User: The target is the DUF3219 domain-containing protein from Bacillaceae, and the binder is a 67-residue minibinder.
Target sequence: MNTEVWLNKVPIKVFNYKEILDVDAKTLKSVTFDFEVRSEEYHTITTLLYDRTFDVNIPSRQRSFQGEIYNYSTSITNLYEKNQVGIFHLELREIK
Starting binder sequence: GRSWTVEFKAGDVTAIAHVEEEDGRYRVNLKEPYRISMRLAENEEEYREVLAEANRRVEAEAARRAQ

The two are predicted to dock like this:
């Protein structure tokens, strides 16, 4: 499944998009998703993640909220090398 | 807020956490042999679980290398 998530003004094509609902089974608590980051995209993505908080917009799911990074991870440890593609996993929680 | 580091060692495997605490929440930035991550822990109990998980991964990797 491919979805587009906008973090501020940066559109990101994501996969494995999931929503985690609060105990009332209606209110959004967080979203999780994966995305590829190529070597040429690395600077843009790392600059974005420095802010730790974002305007999150997911048009296909009609979601719009202020989010903070609950966690992220990537398996790439040599991120300065050319022609690398990393998979980032990101979980964002709504800021109340 | 305050910050500190925690080092995990087993065999020749090392991981380092840089932790930032603010208002009772902990941002744990981990650098491990095959993984870079950050986790926001909402309280001290969750923070200690994050550290315990990191330690278990270091021990598991050390055990794997000893095979």
């Amino acid at each position: 499944m491919n979805t587009e998530v906008w973090l501020n003004k940066v559109p990101i094509k994501v996969f494995n998009y999931k929503e985690i609902l609060d105990v009332d089974a209606k209110t959004l608590k967080s979203v999780t998703f994966d995305f590829e980051v190529r070597s040429e995209e690395y600077h843009t993505i790392t600059t974005l993640l420095y802010d730790r908080t974002f305007d999150v917009n997911i048009p296909s799911r009609q979601r719009s909220f202020q989010g903070e990074i609950y966690n992220y991870s990537t398996s790439i440890t040599n991120l300065y090398e050319k022609n690398q593609v990393g998979i980032f996993h990101l979980e964002l929680r709504e800021i109340k | 807020g305050r910050s500190w580091t925690v080092e995990f060692k087993a065999g020749d495997v090392t991981a380092i956490a840089h932790v930032e605490e603010e208002d009772g929440r902990y941002r744990v930035n981990l650098k491990e042999p095959y993984r870079i991550s950050m986790r926001l822990a909402e309280n001290e109990e969750e923070y200690r679980e994050v550290l315990a998980e990191a330690n278990r991964r270091v021990e598991a990797e050390a055990a794997r290398r000893a095979q």
Structures and outcomes alike are computed by a structure prediction model, not measured, and real binding may differ. Consider I36L + R39K + E42K, made together in the starting design. Does this candidate raise, lower, or preserve predicted binding to the target?

Advisor: It is predicted to lower it, so the starting design remains the incumbent. There, I36 and R39 sit on the binder's strand 4 and E42 in the loop after it. I36 makes a backbone H-bond with the target's T74, R39 H-bonds to Y70 and packs against Y70 and N71, and E42 forms a salt bridge with R93. For the triple mutant the model finds no reliable placement, so no new contacts can be read. E42K puts a positive charge where a negative one faced R93, a plausible problem, but the three mutations aren't separated.

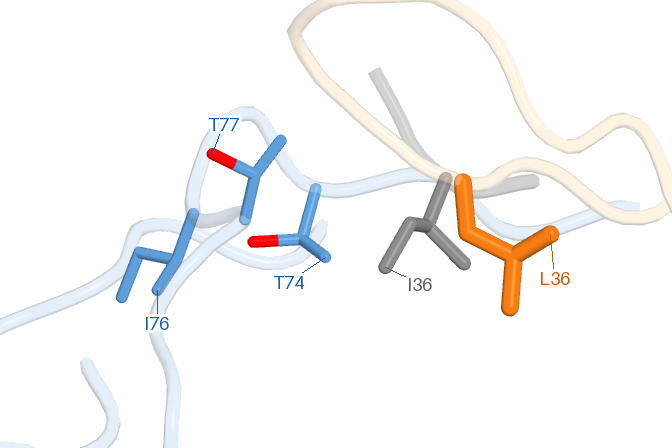
Close-up of I36L laid onto the earlier design's pose, with the old side chain in gray, the new one in orange and target residues T74, I76 and T77 in blue. Throughout, dashed lines are the polar contacts of just the one model drawn; the text goes by what most predictions agree on, which may be fewer bonds.

User: Judge the M38D candidate, in the middle of strand 4: does predicted binding drop?

Advisor: Yes, it is expected to drop, and the incumbent stays. M38 packs on the target's I69 and Y72 and shares a backbone H-bond with Y72. With D38, the model can't settle on a trustworthy pose. The likely reason is polarity: a small, charged aspartate is a poor replacement for a greasy side chain lying against I69 and Y72.

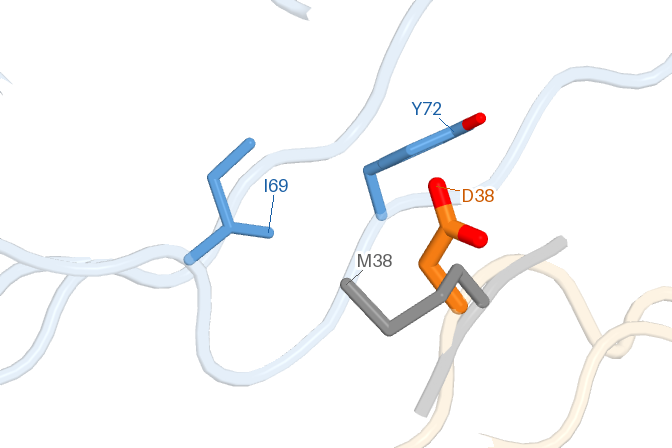
Close-up of M38D laid onto the earlier design's pose, beside target residues I69 and Y72.

User: Could you check whether M38Y, at that same position, gives the target a stronger partner than the incumbent?

Advisor: Yes, a stronger partner by prediction, and M38Y is carried forward. Y38 keeps the packing on the target's I69 and Y72 and the backbone H-bond with Y72. Elsewhere, the binder's R27 loses its salt bridge with E68, so the gain comes despite a lost contact. Tyrosine's larger aromatic face probably suits this patch better than methionine, though the contact list itself barely changes.

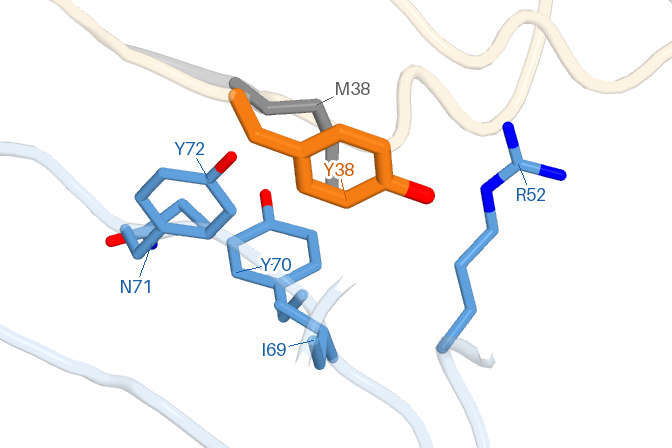
Close-up of M38Y with target residues R52, I69, Y70, N71 and Y72.

User: Is N29W, on neighboring strand 3, better, worse, or the same as the incumbent for predicted binding?

Advisor: Better, according to the model, so N29W joins M38Y in the incumbent. N29 only grazes the target's R52 and Y72. W29 instead packs on Y50, giving this position a definite contact. The inference is that a large aromatic side chain reaches a surface that the short, polar asparagine can't use.

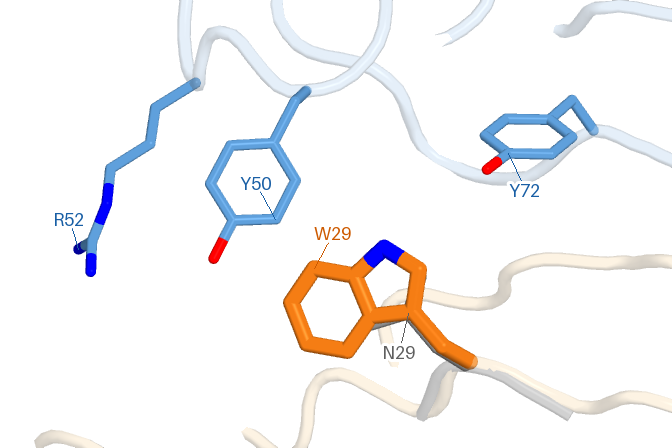
Close-up of N29W with target residues Y50, R52 and Y72.

User: Consider R27Y + I36L, one mutation on strand 3 and one on strand 4. Do they raise, lower, or preserve predicted binding?

Advisor: They are predicted to raise it, and both are carried forward. In the incumbent, R27 sits close to the target's R52, positive beside positive. Y27 packs on R52 instead, and the binder's Y38 now packs there too. L36 keeps the backbone H-bond with T74 and the packing on it, but gives up packing on Y42 and T77. Removing the like charge is a likely source of the gain, though the pair was not split.

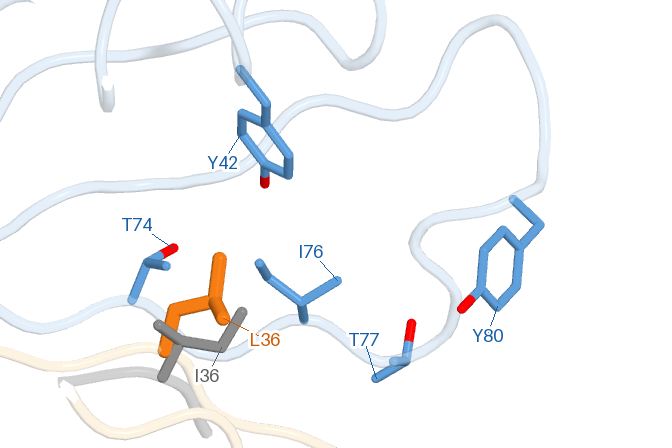
Close-up of I36L with target residues Y42, T74, I76, T77 and Y80.

User: Judge L40F, near the end of strand 4: does predicted binding drop?

Advisor: Yes, and the predicted drop is large; the incumbent is unchanged. L40 packs on the target's Y70 and makes a backbone H-bond with it. With F40 the model offers no dependable pose, so the fate of those contacts is unknown. Since this is a single mutation, the loss belongs to it. Phenylalanine is greasy too, so its bulkier, rigid ring is the likelier trouble.

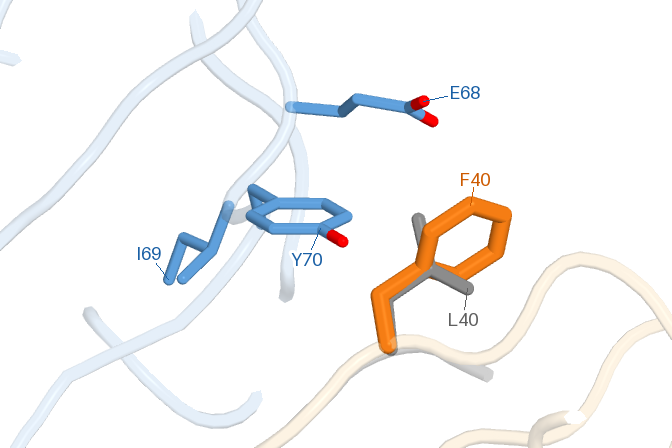
Close-up of L40F laid onto the earlier design's pose, beside target residues E68, I69 and Y70.

User: Does Y27A + Y38L + L40F give the target a stronger partner than the incumbent?

Advisor: No, a far weaker one is predicted, and none of the three is kept. The incumbent's Y27 packs on R52; Y38 packs on R52, I69, N71 and Y72; L40 packs on Y70. The candidate has no pose firm enough to show what replaces them. Two aromatic side chains are cut down at once, which probably costs packing, but L40F is already predicted to do great harm alone, so the other two can't be judged here.

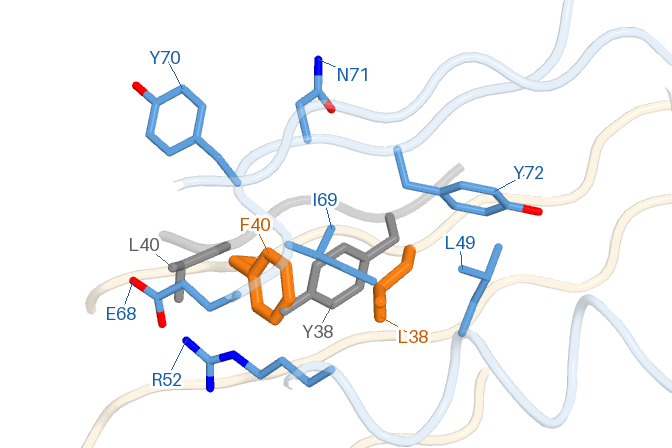
Close-up of Y38L and L40F laid onto the earlier design's pose, with target residues L49, R52, E68, I69, Y70, N71 and Y72.

User: Is R39I, on strand 4, better, worse, or the same as the incumbent for predicted binding?

Advisor: Worse, by the model's ranking, so R39 stays. R39 H-bonds to the target's Y70 and packs on it. I39 can only brush Y70 and N71. Isoleucine has no polar group to replace the H-bond and is shorter than arginine, which fits the loss.

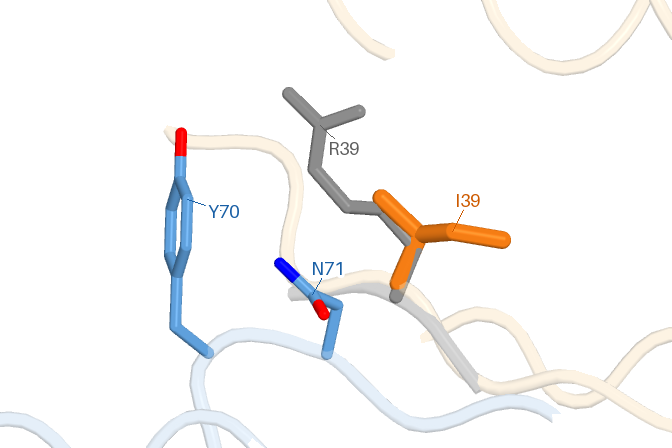
Close-up of R39I with target residues Y70 and N71.

User: Consider F8L + Y27R, on strands 1 and 3. Do they raise, lower, or preserve predicted binding?

Advisor: They are expected to lower it, and the incumbent stands. Position 8 has no steady target contact before or after. Y27 packs on the target's R52, whereas R27 returns a positive charge beside it, and W29 and Y38 also stop packing on R52. Like-charge repulsion is the plain suspect, although F8L could matter through the binder's own fold.

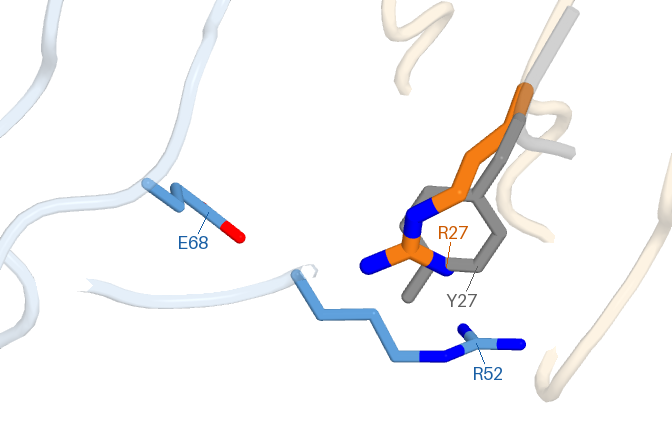
Close-up of Y27R with target residues R52 and E68.

User: Judge E20F + Y38F + R39Y: does predicted binding drop?

Advisor: Yes, steeply by prediction, and the incumbent is retained. On strand 2, E20 has an H-bond to the target's Y50 and a salt bridge with R52; F20 has no steady contact. F38 keeps the backbone H-bond with Y72 and most of the packing, but not that on N71. Y39 packs on N71 rather than holding Y70, and W29 loses Y50. Losing the charged and polar partners at 20 and 39 probably hurts most, but the shares are unknown.

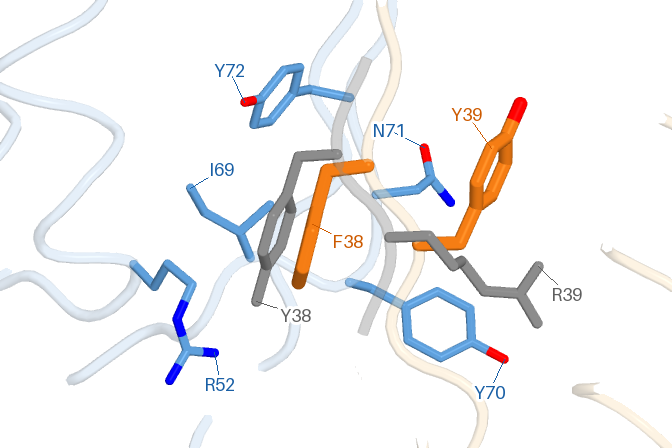
Close-up of Y38F and R39Y with target residues R52, I69, Y70, N71 and Y72.

User: Does E22Q + L36N + R39V make a stronger partner for the target than the incumbent?

Advisor: No, a much weaker one is predicted, and the incumbent holds. Position 22 has no steady target contact either way. N36 keeps the backbone H-bond with T74 but packs on T77 instead of T74. V39 merely skims Y70 and N71, without R39's H-bond. E20 and W29 also lose their contacts with Y50. As with R39I, a short, greasy side chain can't replace arginine's polar contact, which may explain part of the fall.

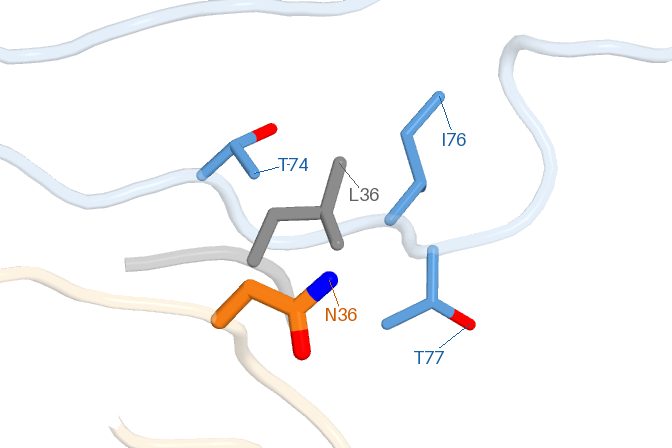
Close-up of L36N with target residues T74, I76 and T77.

User: Is L40E better, worse, or the same as the incumbent for predicted binding?

Advisor: Far worse, the model predicts, and L40 stays. The leucine's packing on the target's Y70 and its backbone H-bond there can't be traced in the candidate, which has no reliable pose. This is a single mutation, so the effect is its own. A negative charge replacing a greasy side chain against Y70 is the likely fault.

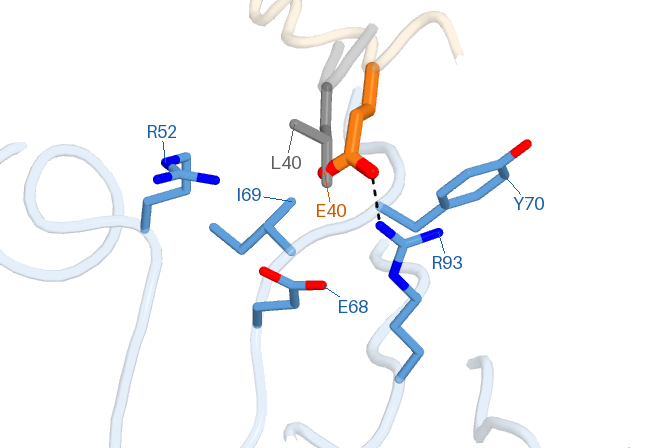
Close-up of L40E laid onto the earlier design's pose, beside target residues R52, E68, I69, Y70 and R93.

User: Consider E22V + L40M. Do they raise, lower, or preserve predicted binding?

Advisor: They are predicted to lower it, leaving the incumbent in place. M40 keeps both the packing on Y70 and the backbone H-bond with it, and position 22 still has no steady target contact. The one listed loss is E20's H-bond to Y50. The contacts don't clearly explain the result, and neither mutation can be singled out.

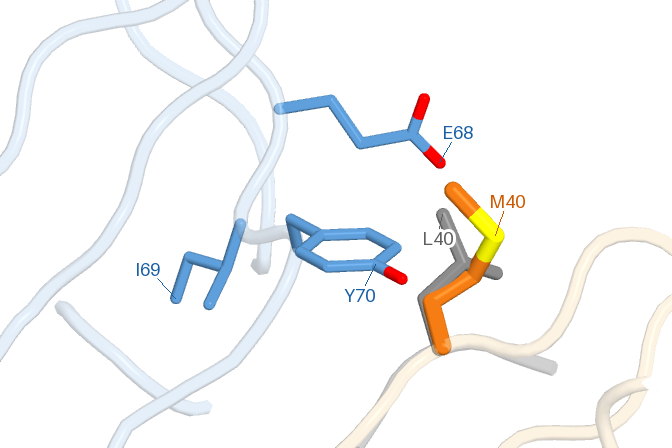
Close-up of L40M with target residues E68, I69 and Y70.

User: Judge Y27H + Y34E, the second in the loop before strand 4: does predicted binding drop?

Advisor: Yes, a drop is predicted, and neither mutation is kept. H27 still packs on the target's R52, and E34, like Y34, lies only at the edge of T74, S75 and T77. The visible losses are elsewhere: E20 and W29 both let go of Y50. Why these mutations would cause that isn't clear from the contacts.

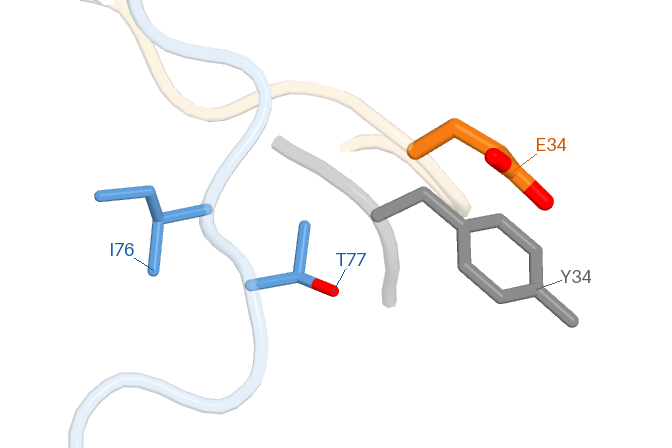
Close-up of Y34E with target residues I76 and T77.

User: Does Y34D + L36M + E42D give the target a stronger partner than the incumbent?

Advisor: Yes, a stronger one by prediction, and all three are carried forward. D34 still makes only light contact with T74, S75 and I76. M36 keeps both the packing on T74 and the backbone H-bond. D42 holds the salt bridge with R93 but no longer crowds the target's E68, as E42 did. Easing that like-charge contact may help, even though the binder's R25 now sits near R93, positive beside positive. The three gains, if separate, can't be told apart.

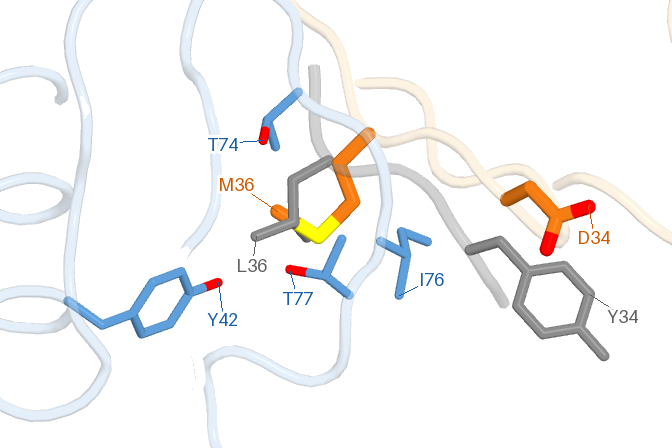
Close-up of L36M and Y34D with target residues Y42, T74, I76 and T77.

User: Is D34Y + Y38M better, worse, or the same as the incumbent for predicted binding?

Advisor: Worse, in the model's view, so D34 and Y38 remain. Y34 again touches the target only lightly. M38 keeps I69, Y72 and the backbone H-bond, but loses the packing on R52 and N71 that Y38 provides. That smaller contact fits the earlier single swap, where tyrosine was predicted to beat methionine, though D34Y may contribute.

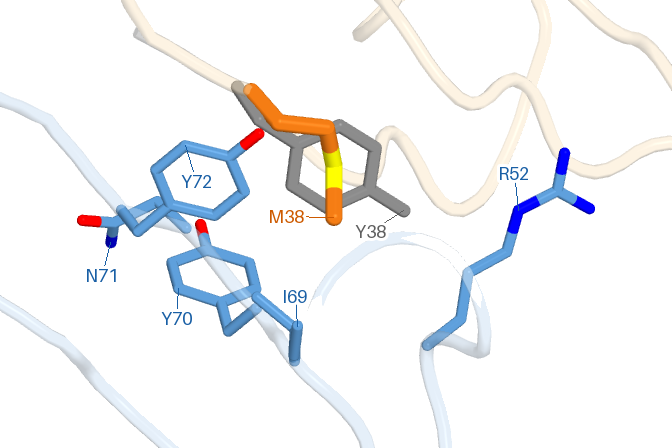
Close-up of Y38M with target residues R52, I69, Y70, N71 and Y72.

User: Which candidate ends up best, and what does this target want from a binder?

Advisor: The best is the incumbent carrying R27Y + N29W + Y34D + I36M + M38Y + E42D, predicted to bind far better than the start.
Final binder sequence: GRSWTVEFKAGDVTAIAHVEEEDGRYYVWLKEPDRMSYRLADNEEEYREVLAEANRRVEAEAARRAQ

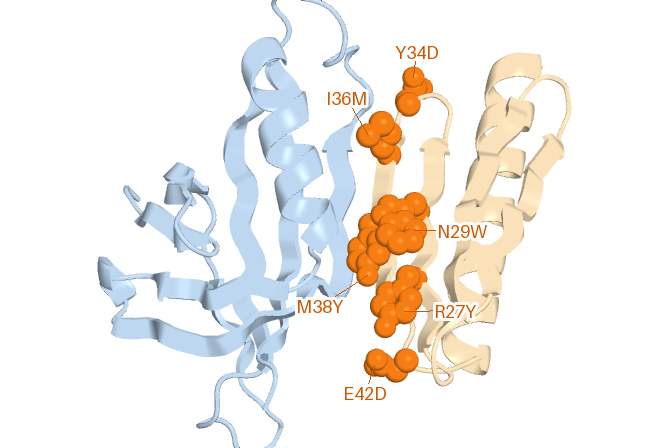
The whole final complex, target in pale blue and binder in pale orange, with side chains that differ from the start shown as orange spheres.

The predictions favor a binder whose strand 4 lines up with the target's strand from E68 to S75, with backbone H-bonds from positions 36, 38 and 40 to T74, Y72 and Y70. Position 38 favors tyrosine over methionine, and aspartate fares badly. Position 40 favors leucine: phenylalanine and glutamate are each predicted to be very harmful, while methionine was tried only alongside another mutation. Position 39 favors arginine for its hold on Y70; isoleucine loses it, and every other replacement came in a losing combination.

On strand 3, a large aromatic at 29 is favored, and tyrosine at 27 looks better than arginine beside the target's R52, though position 27 was never tested alone. Position 42 seems to want an acid facing R93, perhaps the shorter aspartate. Position 36 accepts leucine or methionine in winning combinations, so its own preference stays open, as does that of 34. Above all, the predictions advise against placing positive charge next to R52 or R93, and against charge where strand 4 needs a greasy or aromatic side chain.